# Reading a minibinder's interface with 2-oxoglutarate dehydrogenase E1

Target sequence, from the 2-oxoglutarate dehydrogenase E1 of Bacillales: MKVLTMKQPWASLFALREAEYETRTWKTAYRGALAIHTSQKIDVKACRRKNVSELLGRHGYSEENLPAGQIIAVCTLVDCFKVIDHSESGAVLENGVIISGQELYLGDYRIGCYAWQVSGMEILKEPIPAKGRLGLWEYPL

Starting minibinder, 94 residues: SDEERIELLADILNAGIKSGDPELKAVFKKYGKLSVYEAGNAEIAARFLLEILKEDPSVFVLLMRLLEQNEDLDEDEYEDKLDRLEEMEEEIRQ

A model of the two together, with the target as the first chain:
């Protein structure tokens, strides 16, 4: 199965569907099953921002109890959209969707970035410890 | 320091040149530096890239992509270089 490694708190917030897209500086032609892996590194500054801390708290998370170094969820990668413009309403994707509000501050929506759309997110009952790798990597499932 | 910035940029450029990244070549062409890119000296090209970044910080998105796609880096090396690149961007945008 293809695996994507994400830094915390973004991995958990994505798995919890507080963010609908994962942002990257690169696109992929891959479509299909995707596992979400948490890196060992936690972005402590991000965790302490009021709006992020509040979202984490709603799910019983803080910088102290976020999973790290684990496959935490599986989903289906269904599409990949380029950020083509910014407007007063938010970031504009190439498919015409406008990213605003909570979604906008949970990702990197600079022009030239890509929003990866997933469906069917399922949080694993038993997270799988694994060492992270860059890009889309393989884990035998 | 500028030497540390150029060292980081040269590392990223080496990876991008090795991979034959067409967007990287297009950036140097856009700013009239195609001959510098084609000469293949990453340190010299990095000095010009630093000046390009001062004029056009949007190029940082490309550099972050090249860094993440560098198959020679492990996760710790990547995170260190990304932190340094993000710090450089913050300083340039001030």

The target site is mostly loops and strands. It includes basic residues (K7, R24, K41, R110, K131), the acidic D108, polar T25 and S39, and hydrophobic W26 and L134. The binder meets it with helices 5 and 6.

All structures and effects of sequence changes here are computed, not measured. Each variant is made from the best design so far, the incumbent, and compared with it. Swaps are always in the binder.

## 1. V61->P + M64->I

Problem: In helix 5, V61 rests against target T25 and R110, and M64 against R110. Evaluate the effect of V61->P + M64->I on affinity.

Solution: Predicted affinity decreases sharply. No reliable binding position emerges. Proline lacks the backbone NH that a helix uses, and β-branched isoleucine is less adaptable than methionine, so either could be responsible.

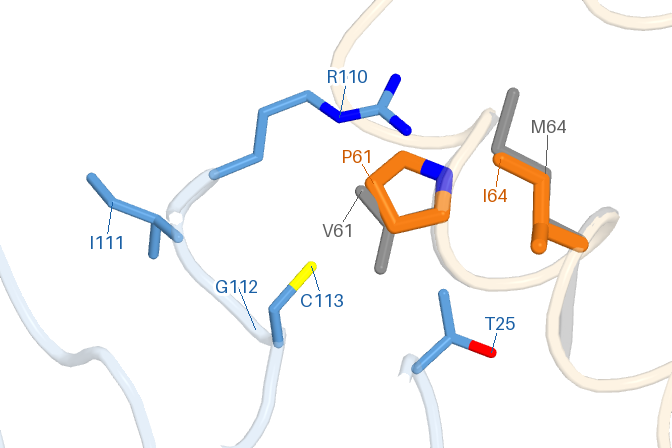
V61->P + M64->I overlaid on the earlier pose near T25 and R110, with old side chains gray, new ones orange and target residues blue. These views use one predicted model apiece and draw its polar contacts as dashes; the text counts only contacts that most of the models share.

## 2. R65->S + L73->M

Problem: R65, in helix 5, makes a backbone hydrogen bond to target T25 and lies against T25 and W26. Loop residue L73 grazes target L134. True or false: R65->S + L73->M would cost the binder some binding.

Solution: True; much of the predicted binding is lost. The model cannot place this variant with confidence. Serine is probably too short to cover W26, though L73->M may contribute.

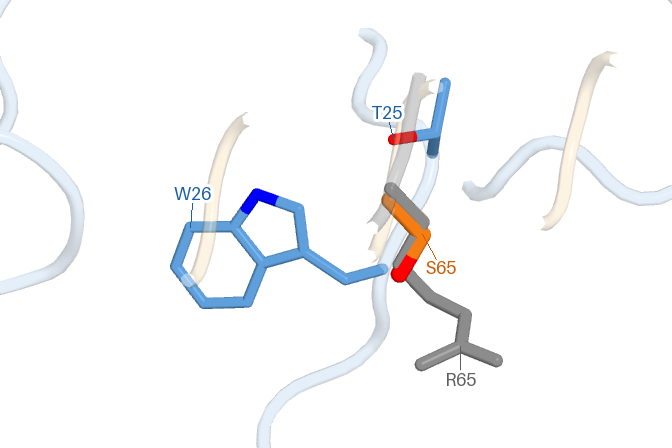
R65->S beside target T25 and W26.

## 3. N70->V

Problem: N70 sits in a loop, only brushing target L134. Does N70->V strengthen or weaken the complex?

Solution: It greatly weakens the modelled complex. The docking becomes uncertain, which so faint a contact does not explain. Asparagine may support a turn that valine accommodates poorly.

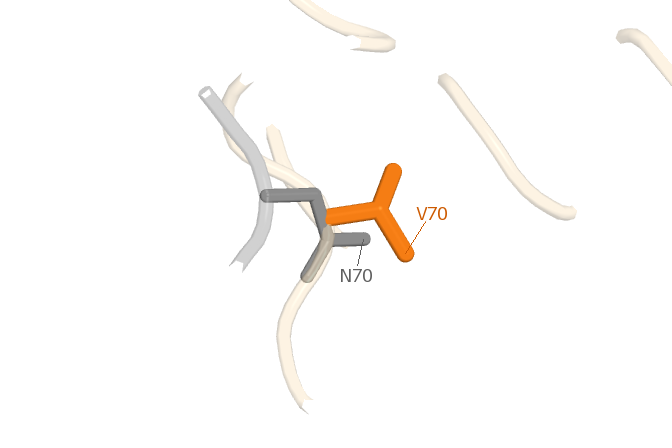
N70->V, with no target residue near enough to draw.

## 4. M64->E

Problem: M64 leans on target R110. Is binding better after M64->E, or not?

Solution: Better, yes, in the prediction, and this variant becomes the incumbent. E64 forms a salt bridge with R110 and touches T25, while binder V61 gains contact with target G112 and C113. Pairing with arginine's positive charge apparently outweighs the closeness of the target's negative D108.

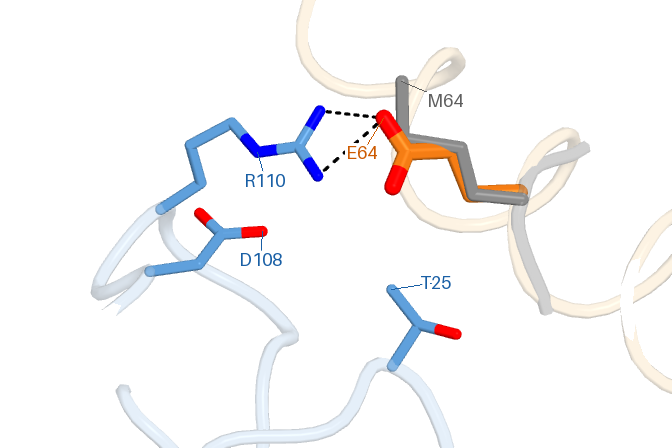
M64->E among target T25, D108 and R110.

## 5. R65->N

Problem: R65 hydrogen-bonds to target T25 and touches T25 and W26. Is the R65->N variant better, worse, or the same as the incumbent?

Solution: Worse, as modelled. N65 keeps both interactions with T25 but no longer reaches W26. Binder E79 picks up a contact with target K7, which apparently cannot make up for leaving the tryptophan.

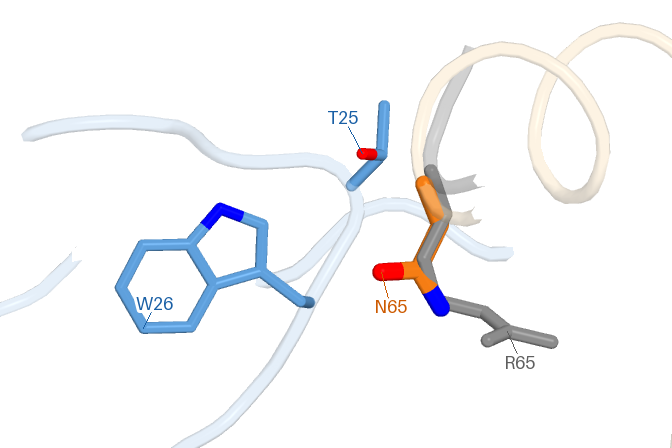
R65->N next to target T25 and W26.

## 6. V61->S

Problem: V61 now nestles among target T25, R110, G112 and C113. Evaluate the effect of V61->S on affinity.

Solution: Computed affinity drops steeply. No convincing complex is found. Small, polar serine probably cannot replace the packing of valine's two methyl groups.

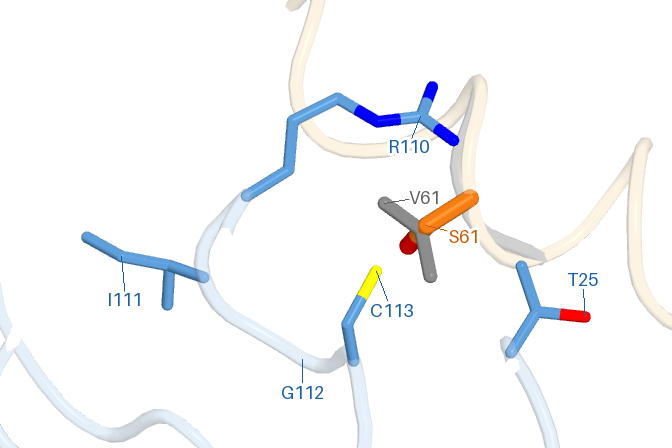
V61->S superposed on the earlier pose, with target T25 and R110 through C113.

## 7. V61->W

Problem: Valine fills that same niche by target T25, R110, G112 and C113. True or false: V61->W would sacrifice some binding.

Solution: True, and the predicted loss is large. The binder's placement becomes unreliable. Tryptophan is hydrophobic, but its double ring likely needs more room than the niche offers.

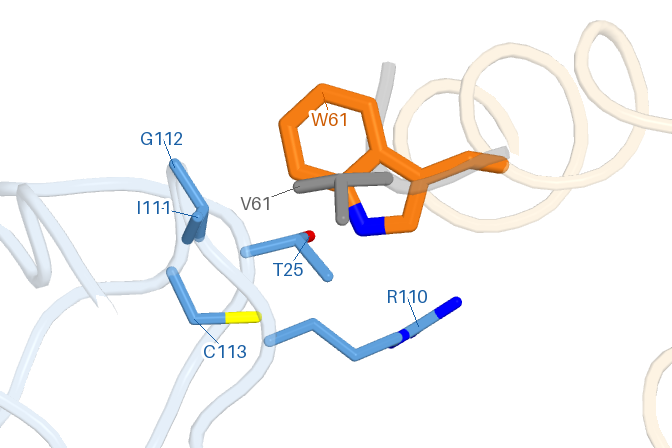
V61->W facing target T25 and R110 through C113.

## 8. E68->R + E75->D

Problem: E68, in helix 5, forms a salt bridge with target R24, and both hydrogen-bonds to and rests on W26. E75, in helix 6, only skims target S39 in the incumbent. Does E68->R + E75->D strengthen or weaken the complex?

Solution: It is predicted to weaken it severely. No clear binding mode remains. Putting a positive charge opposite R24 is the likelier cause, but the paired swaps leave this unproven.

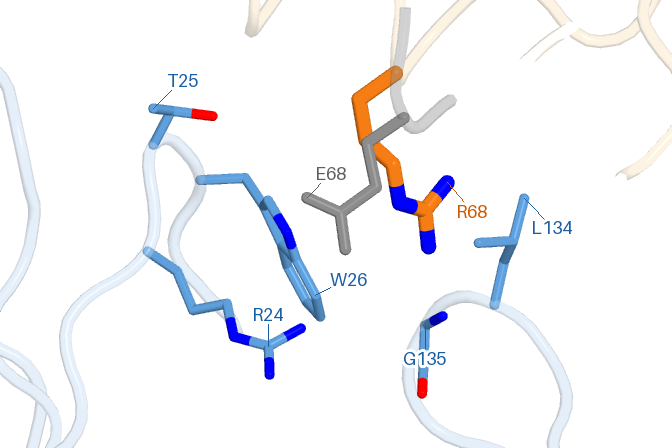
E68->R near target R24, T25, W26 and L134.

## 9. R65->Q

Problem: R65 spans target T25 and W26. Is binding better after R65->Q, or not?

Solution: Not better; predicted binding is far worse. The model settles on no trustworthy arrangement. Glutamine lacks arginine's charge and reach, but the contacts do not explain why it fares worse than the shorter asparagine.

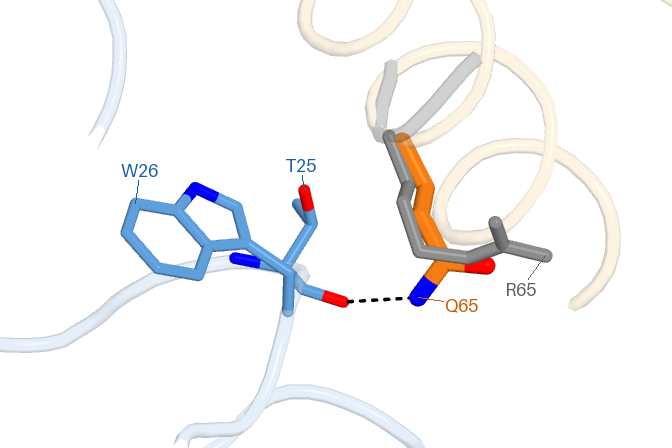
R65->Q alongside target T25 and W26.

## 10. R65->H

Problem: R65 combines a hydrogen bond to target T25 with packing on T25 and W26. Does the R65->H variant bind better than, worse than, or the same as the incumbent?

Solution: Worse, by prediction. H65 touches both residues but lacks the hydrogen bond, and binder E79 loses its contact with target K41. Covering W26 seems insufficient by itself.

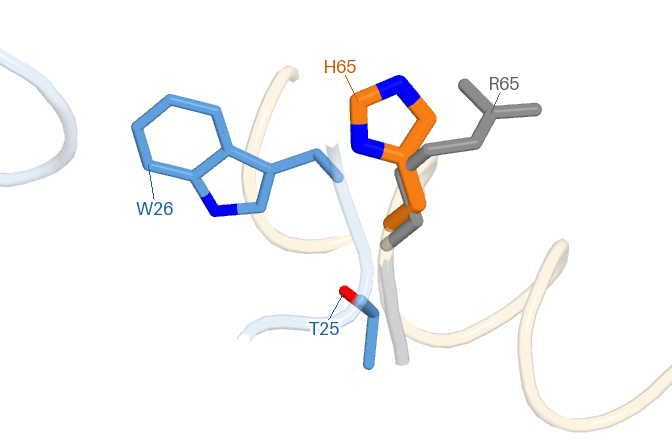
R65->H with target T25 and W26.

## 11. E68->K

Problem: E68 pairs with target R24 and hydrogen-bonds to W26. Evaluate the effect of E68->K on affinity.

Solution: Expected affinity decreases greatly. The complex has no dependable geometry. Charge reversal is tested alone here: lysine likely repels R24, and it cannot accept a hydrogen bond from W26.

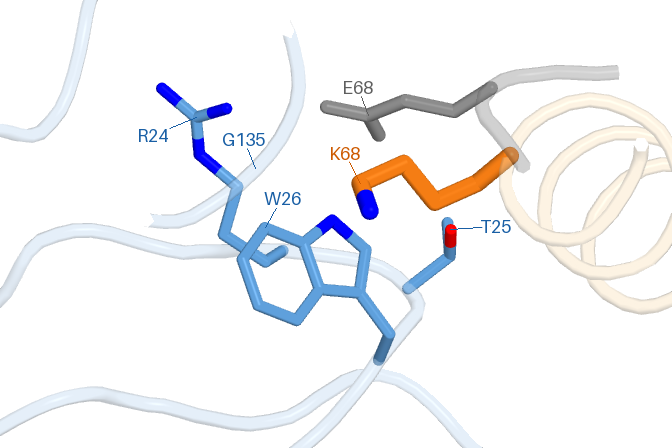
E68->K near target R24, T25, W26 and G135.

## 12. V61->Y

Problem: V61 sits against target T25, R110, G112 and C113. True or false: V61->Y would cost some binding.

Solution: True; modelled binding falls a long way. The binder cannot be positioned with any certainty. Together with serine and tryptophan, tyrosine suggests a snug space suited to a compact, nonpolar side chain.

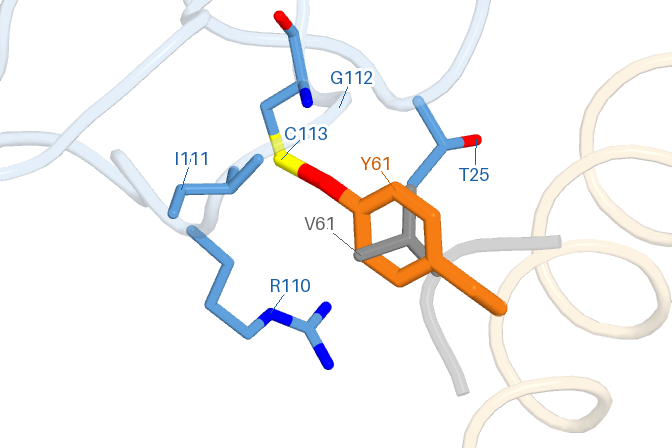
V61->Y beside target T25 and R110 through C113.

## 13. G40->A

Problem: Binder G40 lies in a loop with no persistent target contact. Does G40->A strengthen or weaken the complex?

Solution: Neither, to any discernible degree in the prediction, so the incumbent stays. A40 also makes no lasting contact, and the loop apparently tolerates the added methyl group.

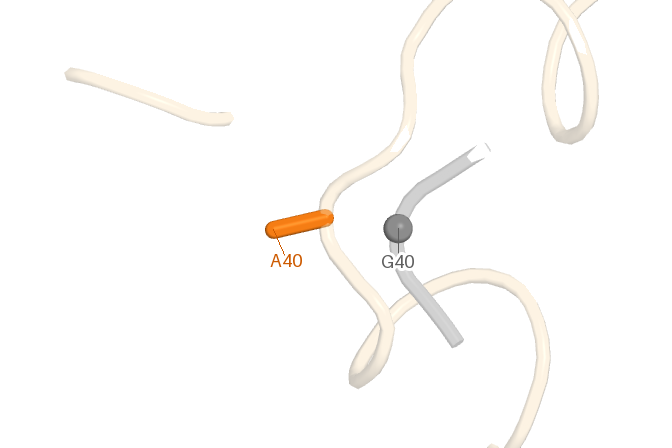
G40->A, with no target residue close enough to show.

## 14. R65->F

Problem: R65 lies along target T25 and W26, hydrogen-bonded to the former. Is binding better after R65->F, or not?

Solution: No, it is predicted to be worse. F65 retains the packing on both residues but loses the hydrogen bond, as histidine does. Arginine's long chain and polar tip seem to satisfy both needs at once.

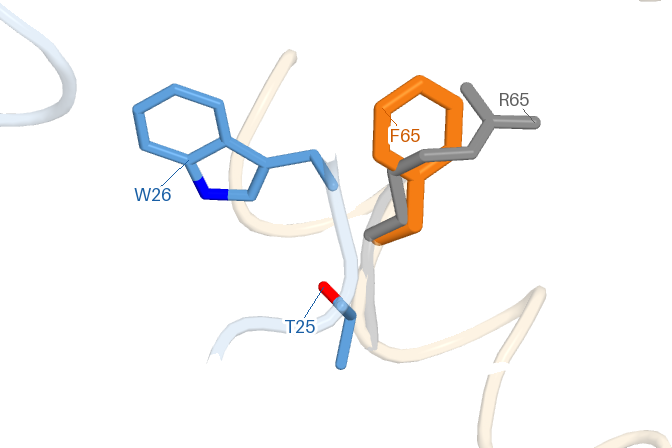
R65->F by target T25 and W26.

## 15. V61->P + Y78->L

Problem: V61 contacts target T25, R110, G112 and C113, while Y78, in helix 6, lies on target L134. Is the V61->P + Y78->L variant better, worse, or the same?

Solution: Far worse, as computed. No credible docking is obtained. Proline may distort helix 5, and leucine may cover L134 less well. Neither swap is tested alone, so the importance of Y78 stays open.

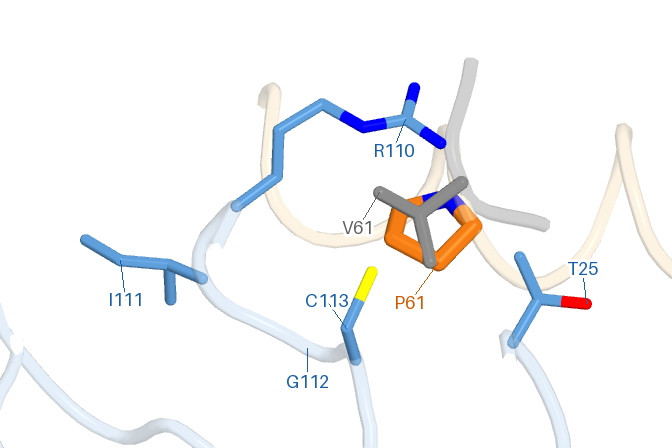
V61->P near target T25 and R110 through C113.

## 16. E75->I

Problem: E75 makes only glancing contact with target S39. Evaluate the effect of E75->I on affinity.

Solution: Predicted affinity increases greatly, making this the new incumbent. I75 packs against target T5 and G132. Nearby, binder E79 gives up a salt bridge with K7 and hydrogen-bonds to S39, while binder D80 and D83 gain salt bridges with K41 and K7, respectively. A hydrophobic side chain probably settles here more easily than a carboxylate with no charged partner, reseating helix 6.

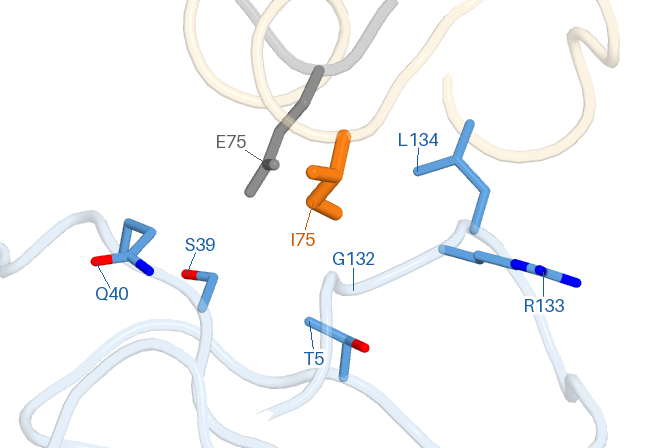
E75->I amid target T5, S39, G132, R133 and L134.

## 17. S1->G + E79->Y

Problem: S1, at the binder's N-terminus, has no stable target contact. E79, in helix 6, hydrogen-bonds to target S39 and touches K41. True or false: S1->G + E79->Y would cost some binding.

Solution: False; predicted binding improves, and both swaps enter the incumbent. Y79 keeps a hydrogen bond to S39 and packs against K7, S39 and K41, while G1 remains out of steady contact. Binder D76 gains a salt bridge with K131 and E89 packs on R110, but the D80–K41 and D83–K7 bridges disappear. A ring lying against the lysines' hydrocarbon stems is a plausible source of the gain, although the swaps are not tested separately.

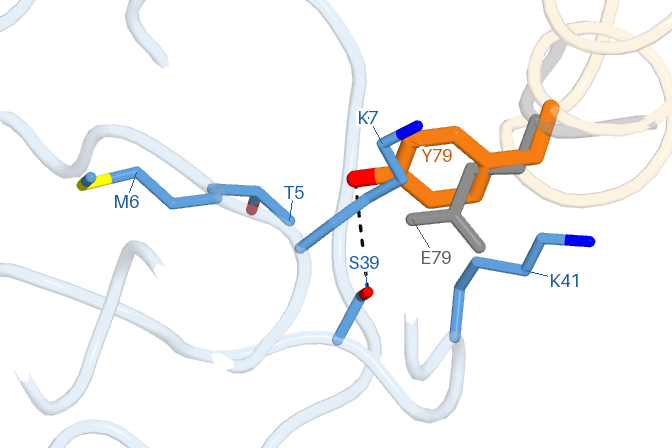
E79->Y among target T5, K7, S39 and K41.

## 18. E90->D

Problem: E90, in helix 6, just reaches target K45. Does E90->D strengthen or weaken the complex?

Solution: Neither; modelled binding is about the same, and the incumbent is kept. The shorter D90 has no consistent target contact, and binder E89 stops packing on R110. These peripheral contacts seem to matter little.

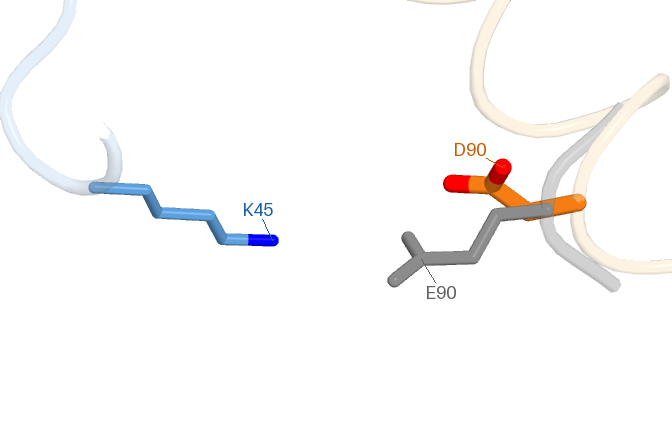
E90->D near target K45.

## What this target wants from a binder

The best design is variant 17, carrying S1->G + M64->E + E75->I + E79->Y. Its complex is confidently modelled, and it is predicted to bind far better than the starting design.

Final sequence: GDEERIELLADILNAGIKSGDPELKAVFKKYGKLSVYEAGNAEIAARFLLEILKEDPSVFVLLERLLEQNEDLDIDEYYDKLDRLEEMEEEIRQ

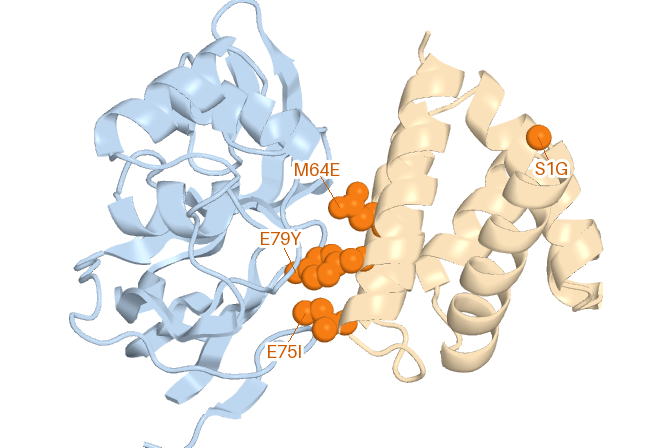
The whole final complex, with the target pale blue, the binder pale orange and side chains that differ from the start as orange spheres.

On binder helix 5, the predictions favor compact, nonpolar valine at 61, fitted against target T25, R110, G112 and C113. They favor glutamate at 64 and 68, opposite R110 and R24. At 65 they favor arginine, the only residue tried that is seen both to hydrogen-bond to T25 and to pack on W26.

On helix 6, they favor a hydrophobic residue at 75, where isoleucine ends up against target T5, G132, R133 and L134. They probably also favor tyrosine at 79, between K7, S39 and K41. Binder Y78 covers L134, and D76, D83 and E89 pair with K131, K41 and R110, though none of these four is tested alone.

The predictions argue against serine, large rings and probably proline at 61, a positive charge at 68, any of the tested replacements for R65, and valine at loop position 70. The conservative swaps at 40 and 90 make little difference. Overall, the modelled interface rewards acidic side chains facing the target's arginines and nonpolar ones sized to the available space.